Scientist: The target is the EIIA component of an ascorbate-specific phosphotransferase system from Boudabousia. Its site is a largely hydrophobic helical face bordered by histidine-bearing loops.

Target: MNTKDSSFAGLITPNCVDAKISAQDWQEAIEYGGKLLVRAGYCTPNYIEAMKQAVTDLGPYIVIAPGVAMPHARAESGVLSPGLSVCTLANPVSFGHKHNDPVDLVISFATLKADAHLVTLRQIVALLQDEARVAEVRQAPDSAALYQALTRKTN

Starting minibinder: DDEYFDEALRNFARDASRRSSLSERELERFFRRFADNEDFKRRFILLANVYIVAYENPPDDEDKESVREFLEEFARENGFTREQIRALLGE

Computed backbone of the complex, before any changes:
Amino acid sequence: MNTKDSSFAGLITPNCVDAKISAQDWQEAIEYGGKLLVRAGYCTPNYIEAMKQAVTDLGPYIVIAPGVAMPHARAESGVLSPGLSVCTLANPVSFGHKHNDPVDLVISFATLKADAHLVTLRQIVALLQDEARVAEVRQAPDSAALYQALTRKTN
Amino acid sequence: DDEYFDEALRNFARDASRRSSLSERELERFFRRFADNEDFKRRFILLANVYIVAYENPPDDEDKESVREFLEEFARENGFTREQIRALLGE
């Protein structure tokens, strides 16, 4: 197996990470992760609505692995600069995916161009293939622990 | 799981046939030849999910060549043969 560096160091800031957040459904989960992006200046509130609309329109294609969703939308919907947010959910929520629900890890991202989109996708998949890191991420009790799990050096 | 693989293959083939000289049925028939291999099925599900995300809702309309290059490299890194990669790319 060819492993890539799974660390999010340099890609995520502490203010875009929150652990064990409360969300009643997938809409609230997307809203929470999106609000972190808005607060950081990566996107406008309209981008949050676009991310929810993408799930409504296209189905839960963004749930690419067991328990993991990667909300995103077109840049014209309100991306201001590239950025990521990572949330874990205190209680997993259903996105409607037959195989990968329920979701407890939400990695929201805003990108301006397809090349950055592809780089971001590759980085998320690299994280998901690092089972030890994913376990540490899911077990993190707070934002500081979650940030450390995401950014520590890859073993 | 056979059910997940079947669904992933159908979704992939439907989406990929829109960008390929290969029909949806040709793509399904090709990859179903490998369905007895559990490791292949897991790797294919991952690639199919990545394929959909790479093409389905990009941040802008992007040069197809950049996406093709990404998928080719990603597939190679995940153990796909040259023949399988050509089929994935509609070649």

Colleague: All structures and outcomes here are computed, with no experimental support. Substitutions are in the binder, and each variant is built on and compared with the reference, the best design so far.

Scientist: Does Glu7→Lys/Asp61→Leu sacrifice predicted binding strength?

Colleague: Yes, predicted strength drops. Binder position 7 loses its hydrogen bond to target His99. Position 61 has no stable contact either way, making the charge reversal the likelier cause.

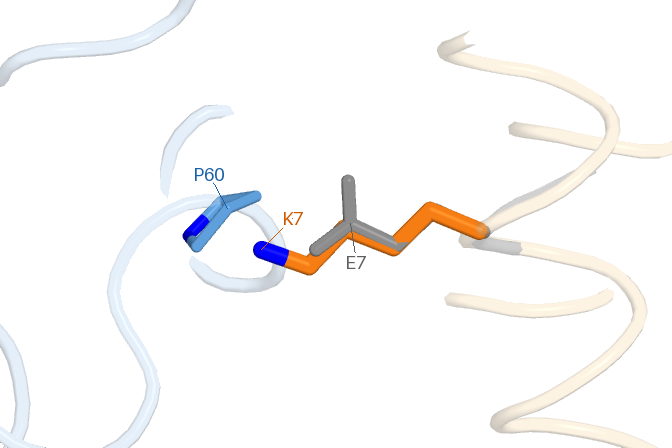
Glu7→Lys near target Pro60, with the old side chain gray, the new one orange and target residues blue. Here and below, any dashes link polar atoms that lie close in one sampled model; the text goes by what most predictions agree on, which may be fewer bonds.

Scientist: Any modelled binding benefit from Glu3→Pro/Tyr4→His/Glu56→Asp/Val67→Leu?

Colleague: None, it's a large predicted liability. Binder Tyr4 lies against target His97, His99 and Asn100, whereas histidine keeps only His99. Binder Leu67 loses target Leu118, and the binder shifts. Proline may also disturb the first helix.

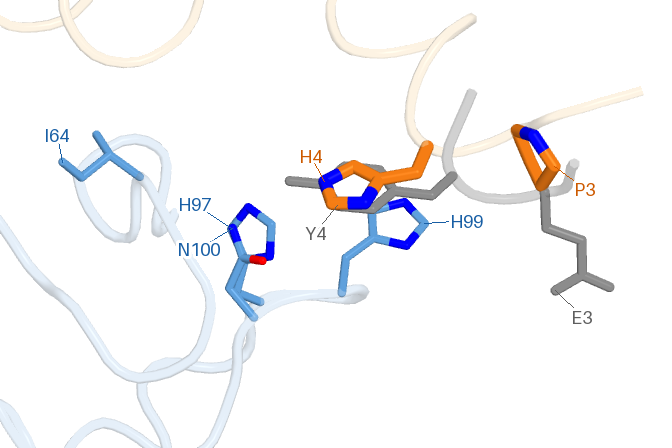
Tyr4→His/Glu3→Pro with target Ile64, His97, His99 and Asn100.

Scientist: Is predicted binding enhanced by Glu77→Tyr/Asn78→Tyr?

Colleague: No, it's predicted to diminish. Binder Glu77's salt bridge to target Arg122 and binder Asn78's hydrogen bond to target Gln129 disappear. Neither tyrosine finds a lasting partner, and the binder repositions.

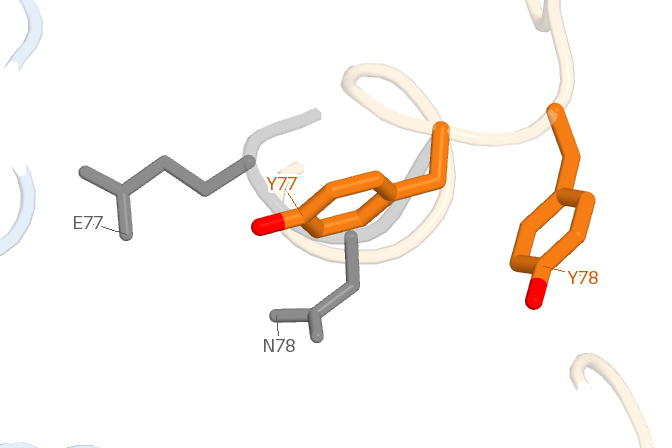
Glu77→Tyr/Asn78→Tyr, with no target residue near enough to draw.

Scientist: Does Glu3→Gln/Ile52→Leu/Phe74→Tyr/Glu77→Tyr cost computed strength?

Colleague: Yes, computed strength falls. Binder position 52 loses target Tyr61, and position 77 trades its salt bridge for packing against target Lys4. Either ring at 74 reaches target Val125, so the cost probably lies elsewhere.

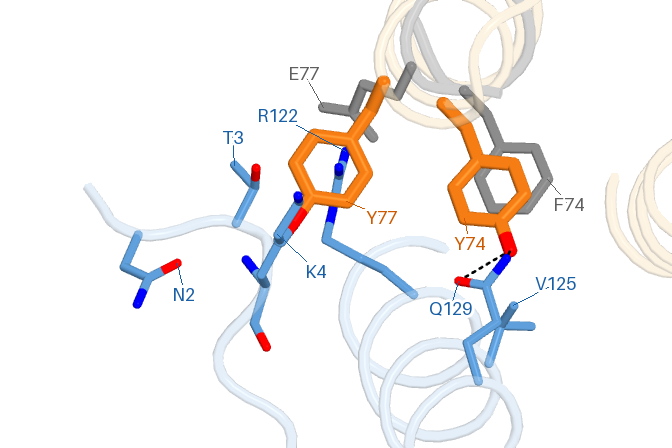
Glu77→Tyr/Phe74→Tyr with target Lys4, Arg122 and Val125.

Scientist: Any predicted benefit from Leu46→Tyr/Pro59→Lys/Asp60→Trp/Glu77→Leu?

Colleague: None, the prediction is far worse. Binder Pro59, which rests on target Ala114, and the salt-bridging Glu77 are both replaced. No reliable bound arrangement emerges, so contacts cannot identify the cause.

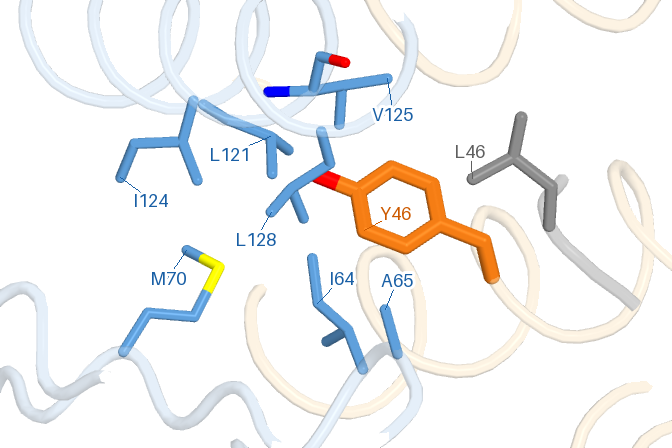
Leu46→Tyr with target Ala65, Val125 and Leu128.

Scientist: Is modelled binding enhanced by Asp61→Asn/Phe70→Lys?

Colleague: No, modelled binding weakens. Binder Phe70 covers target Leu118, Leu121 and Arg122. Lysine keeps only the first, turning toward target Val119 and Asp115. Its salt bridge with that aspartate apparently cannot replace the aromatic packing. Binder position 61 stays unengaged.

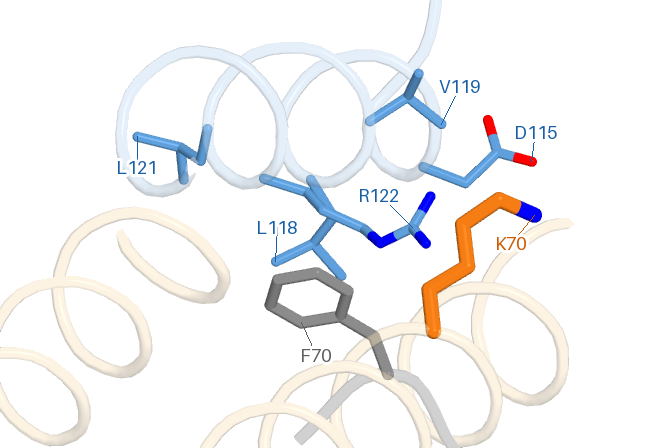
Phe70→Lys with target Asp115, Leu118, Leu121 and Arg122.

Scientist: Does Val53→Arg/Ala54→Phe/Asp61→Trp/Phe74→Val sacrifice expected strength?

Colleague: Yes, expected strength falls sharply, and the binder cannot be placed reliably. In the reference, binder Val53 and Ala54 sit by target Leu121, and binder Phe74 meets target Val125. Added charge and bulk plausibly disrupt this hydrophobic fit.

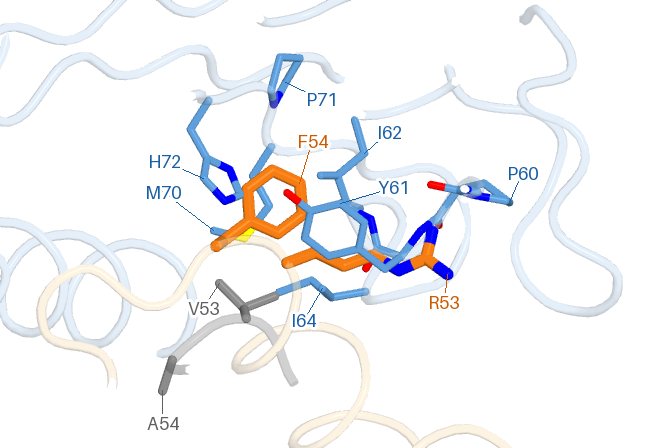
Val53→Arg/Ala54→Phe with target Tyr61, Ile64, Met70 and His72.

Scientist: Any computed benefit from Val53→Ile/Pro58→Phe?

Colleague: Yes, a predicted benefit, and this becomes the reference. In the binder's third helix, Ile53 keeps target Tyr61, Leu121 and a backbone hydrogen bond to His117 and, one carbon larger, also reaches Met70 and His72. In the following loop, binder Pro58 only grazes target Arg74, whereas phenylalanine lies against target Lys113, Ala114 and His117. Either substitution could help by burying more surface.

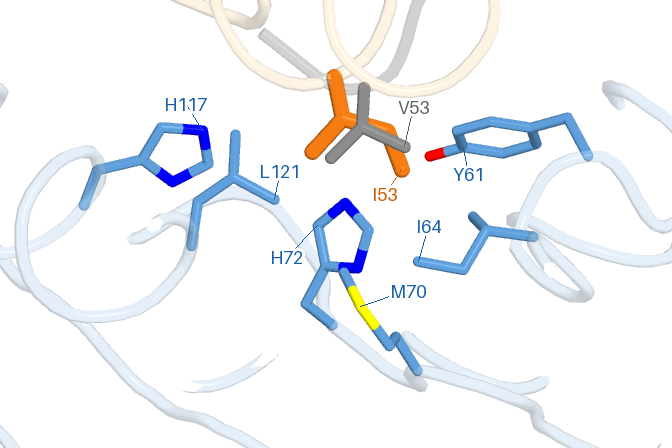
Val53→Ile with target Tyr61, Met70, His72 and Leu121.

Scientist: Is predicted binding enhanced by Asn49→Ser/Ile53→Val/Glu56→Leu/Phe58→Arg?

Colleague: No, it's predicted to decline. Binder Ser49 loses the hydrogen bond to target Ile64's backbone, and binder Leu56 loses those to target Tyr61 and His72. Valine gives up those same two rings, and arginine retains only target Ala114.

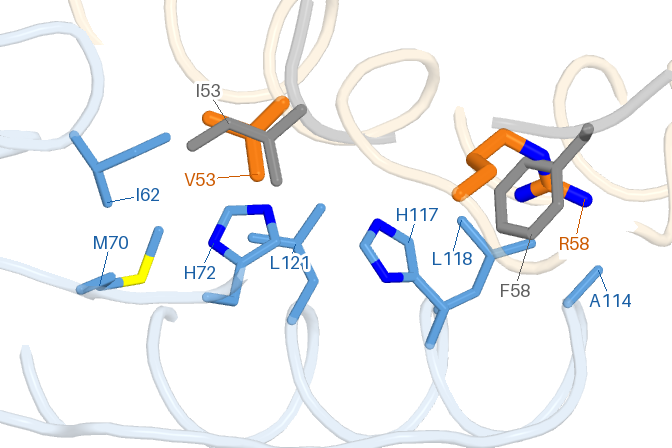
Ile53→Val/Phe58→Arg with target Met70, His72, Ala114 and His117.

Scientist: Does Leu46→Phe/Asn57→Arg/Phe58→Ala/Phe70→Tyr sacrifice modelled strength?

Colleague: No, modelled strength improves, and all four carry into the new reference. Binder Phe46 adds target Ala65 and Leu128 to leucine's contacts with Val125 and Gln129. Binder Asn57 engages only target Arg74, while the longer arginine also meets Ala114 and His117 and hydrogen-bonds to Thr111 and Ala73's backbone. These gains seemingly outweigh binder Ala58 losing its contacts and binder Tyr70 losing target Leu121. Binder Glu77 also leaves target Arg122 for Thr3.

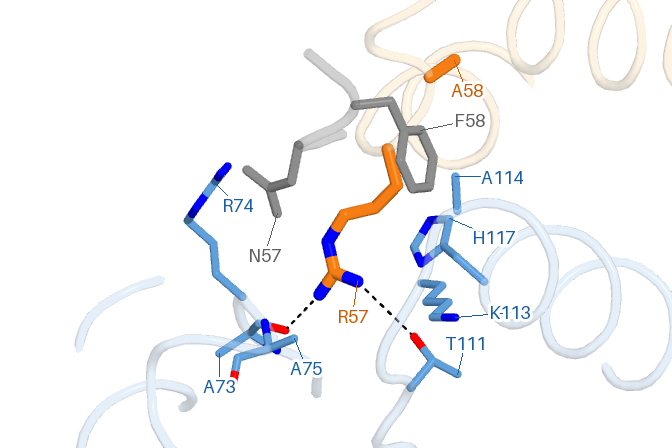
Asn57→Arg/Phe58→Ala with target Ala73, Arg74, Thr111 and His117.

Scientist: Any expected benefit from Glu7→Arg/Ala54→Ser?

Colleague: None, it's a severe predicted liability, with no dependable complex. Binder Glu7 pairs with target Lys98 and hydrogen-bonds to His99, so arginine may be repelled. Serine may also put an unsatisfied hydroxyl beside target Leu118 and Leu121.

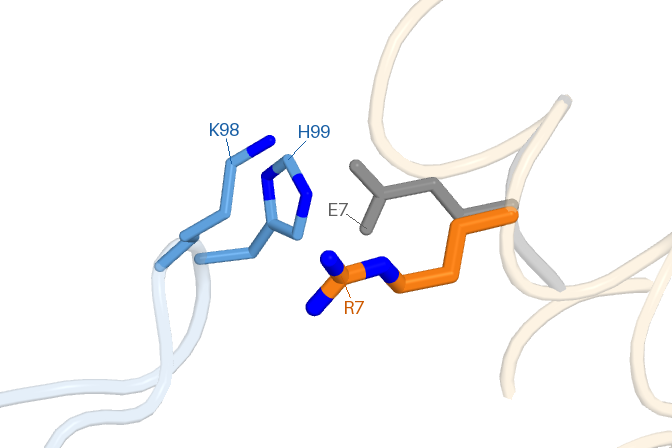
Glu7→Arg with target Lys98 and His99.

Scientist: Is computed binding enhanced by Phe46→His/Ile53→Val?

Colleague: No, computed binding diminishes. The more polar histidine merely brushes target Val125 and Gln129, and valine again loses target Tyr61 and His72. Both changes thin the packing along the binder's third helix.

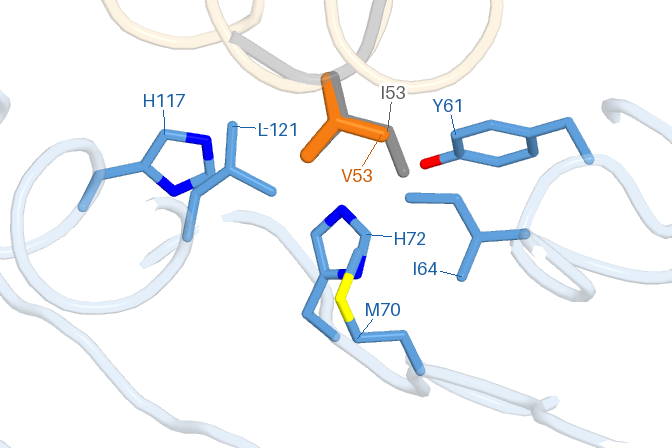
Ile53→Val with target Tyr61, Met70, His72 and Leu121.

Scientist: Does Val50→Phe/Glu77→Met give up predicted strength?

Colleague: Yes, the predicted loss is large, and placement becomes uncertain. Binder Val50 already sits against target Val125, so a ring may not fit. Methionine also cannot reproduce glutamate's hydrogen bond to target Thr3.

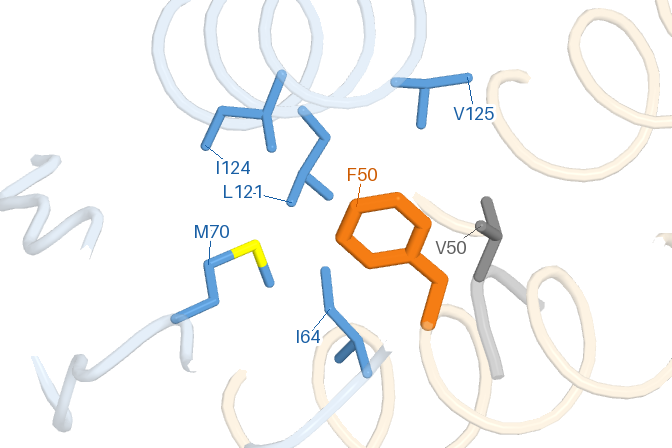
Val50→Phe with target Ile64, Leu121 and Val125.

Scientist: Any modelled benefit from Glu3→Arg/Phe46→Trp/Ile53→Leu/Glu73→Leu?

Colleague: None, modelled binding is much poorer. The binder moves, position 3 loses its salt bridge to target Lys98, and position 73 its hydrogen bond to target Thr3. Tryptophan drops target Ala65 and Val125. Binder Leu53 meets only target Ile64, suggesting that branching matters as well as size.

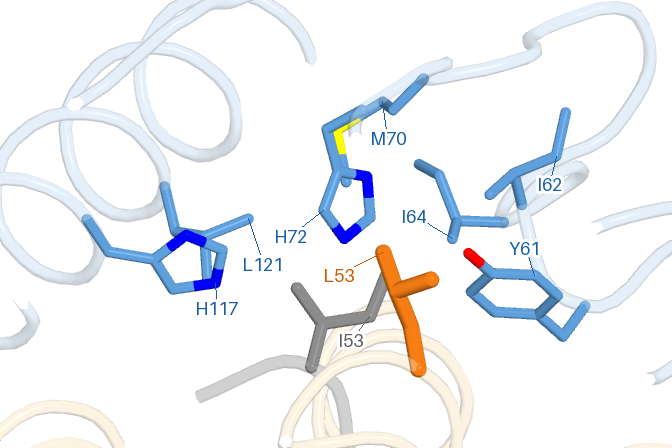
Ile53→Leu with target Tyr61, Ile64, Met70 and His72.

Scientist: Is expected binding enhanced by Glu3→Leu/Glu56→Arg?

Colleague: No, it's expected to be greatly diminished. Leucine cannot pair with target Lys98. Arginine lies against target Leu58 and Tyr61 but loses glutamate's hydrogen bonds to Tyr61 and His72, and the binder shifts.

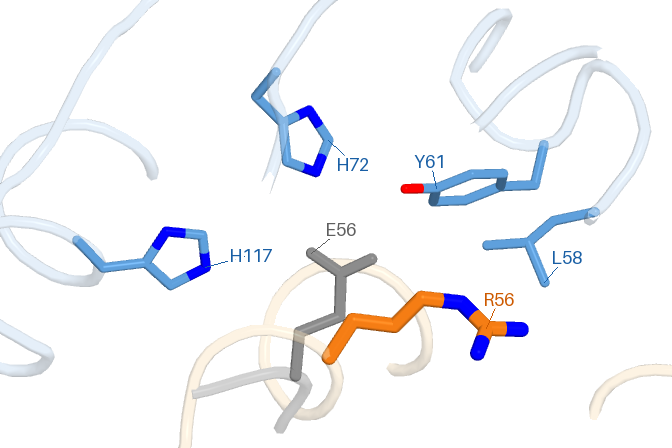
Glu56→Arg with target Leu58, Tyr61, His72 and His117.

Scientist: Does Tyr4→Arg/Ala54→Val/Asp63→Glu/Glu77→Arg sacrifice computed strength?

Colleague: Yes, computed strength falls steeply, leaving no trustworthy arrangement to inspect. Removing binder Tyr4 from target His97, His99 and Asn100 could contribute, as could crowding at binder position 54.

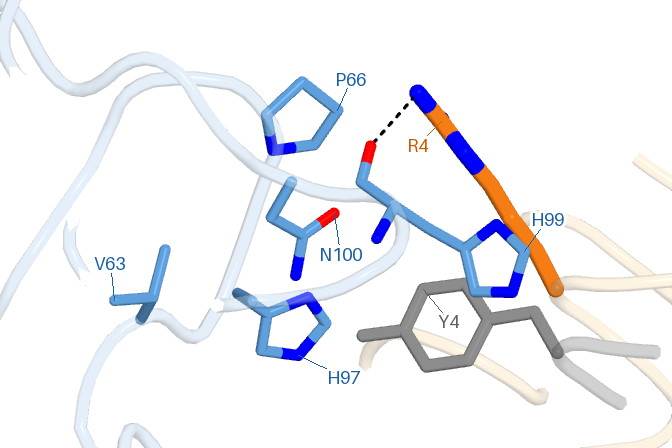
Tyr4→Arg with target His97, His99 and Asn100.

Scientist: Any predicted benefit from Glu7→Asn/Phe46→Trp?

Colleague: None, it's a major predicted liability. Asparagine loses target Lys98 and His99. Tryptophan still packs broadly, exchanging target Gln129 for Ile64, but binder Ile53 loses target His72. Lost charge, added bulk or both may be responsible.

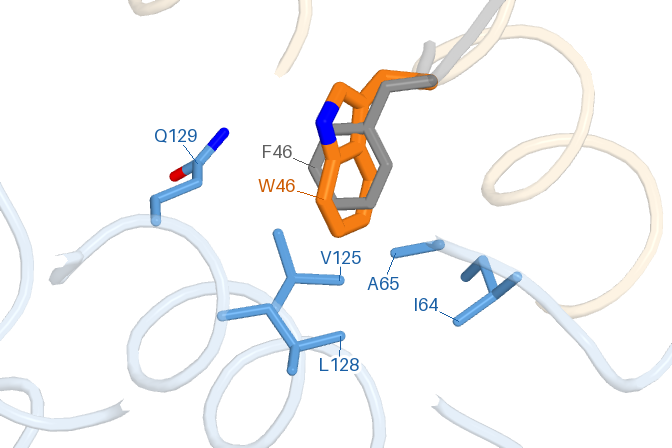
Phe46→Trp with target Ile64, Ala65, Val125, Leu128 and Gln129.

Scientist: Which design comes out best?

Colleague: The one carrying Leu46→Phe/Val53→Ile/Asn57→Arg/Pro58→Ala/Phe70→Tyr. It ranks above the start, with a confidently predicted interface.

Final minibinder: DDEYFDEALRNFARDASRRSSLSERELERFFRRFADNEDFKRRFIFLANVYIIAYERAPDDEDKESVREYLEEFARENGFTREQIRALLGE

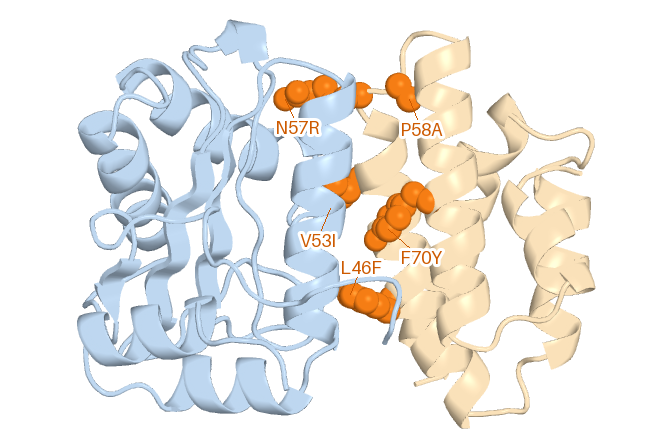
The final complex, with the target pale blue, the binder pale orange and side chains differing from the start as orange spheres.

Scientist: What does this target want from a binder?

Colleague: The predictions favor a closely fitted hydrophobic center, although substitutions always come in groups, so individual roles are inferred. Binder Phe46 covers target Ala65, Val125 and Leu128, and binder Ile53 fits among target Tyr61, Met70, His72 and Leu121. Small binder residues at 50 and 54 and aromatics at 70 and 74 line the target helix.

Around that center, they favor matched polar groups: binder Glu3 and Glu7 for target Lys98, binder Tyr4 for target His97, His99 and Asn100, and hydrogen bonds from binder Asn49, Glu56, Arg57, Glu73, Glu77 and Asn78.

They disfavor neutralizing or reversing those acids, enlarging binder positions 50 or 54, histidine or tryptophan at 46, leucine or arginine at 53, and lysine at 70.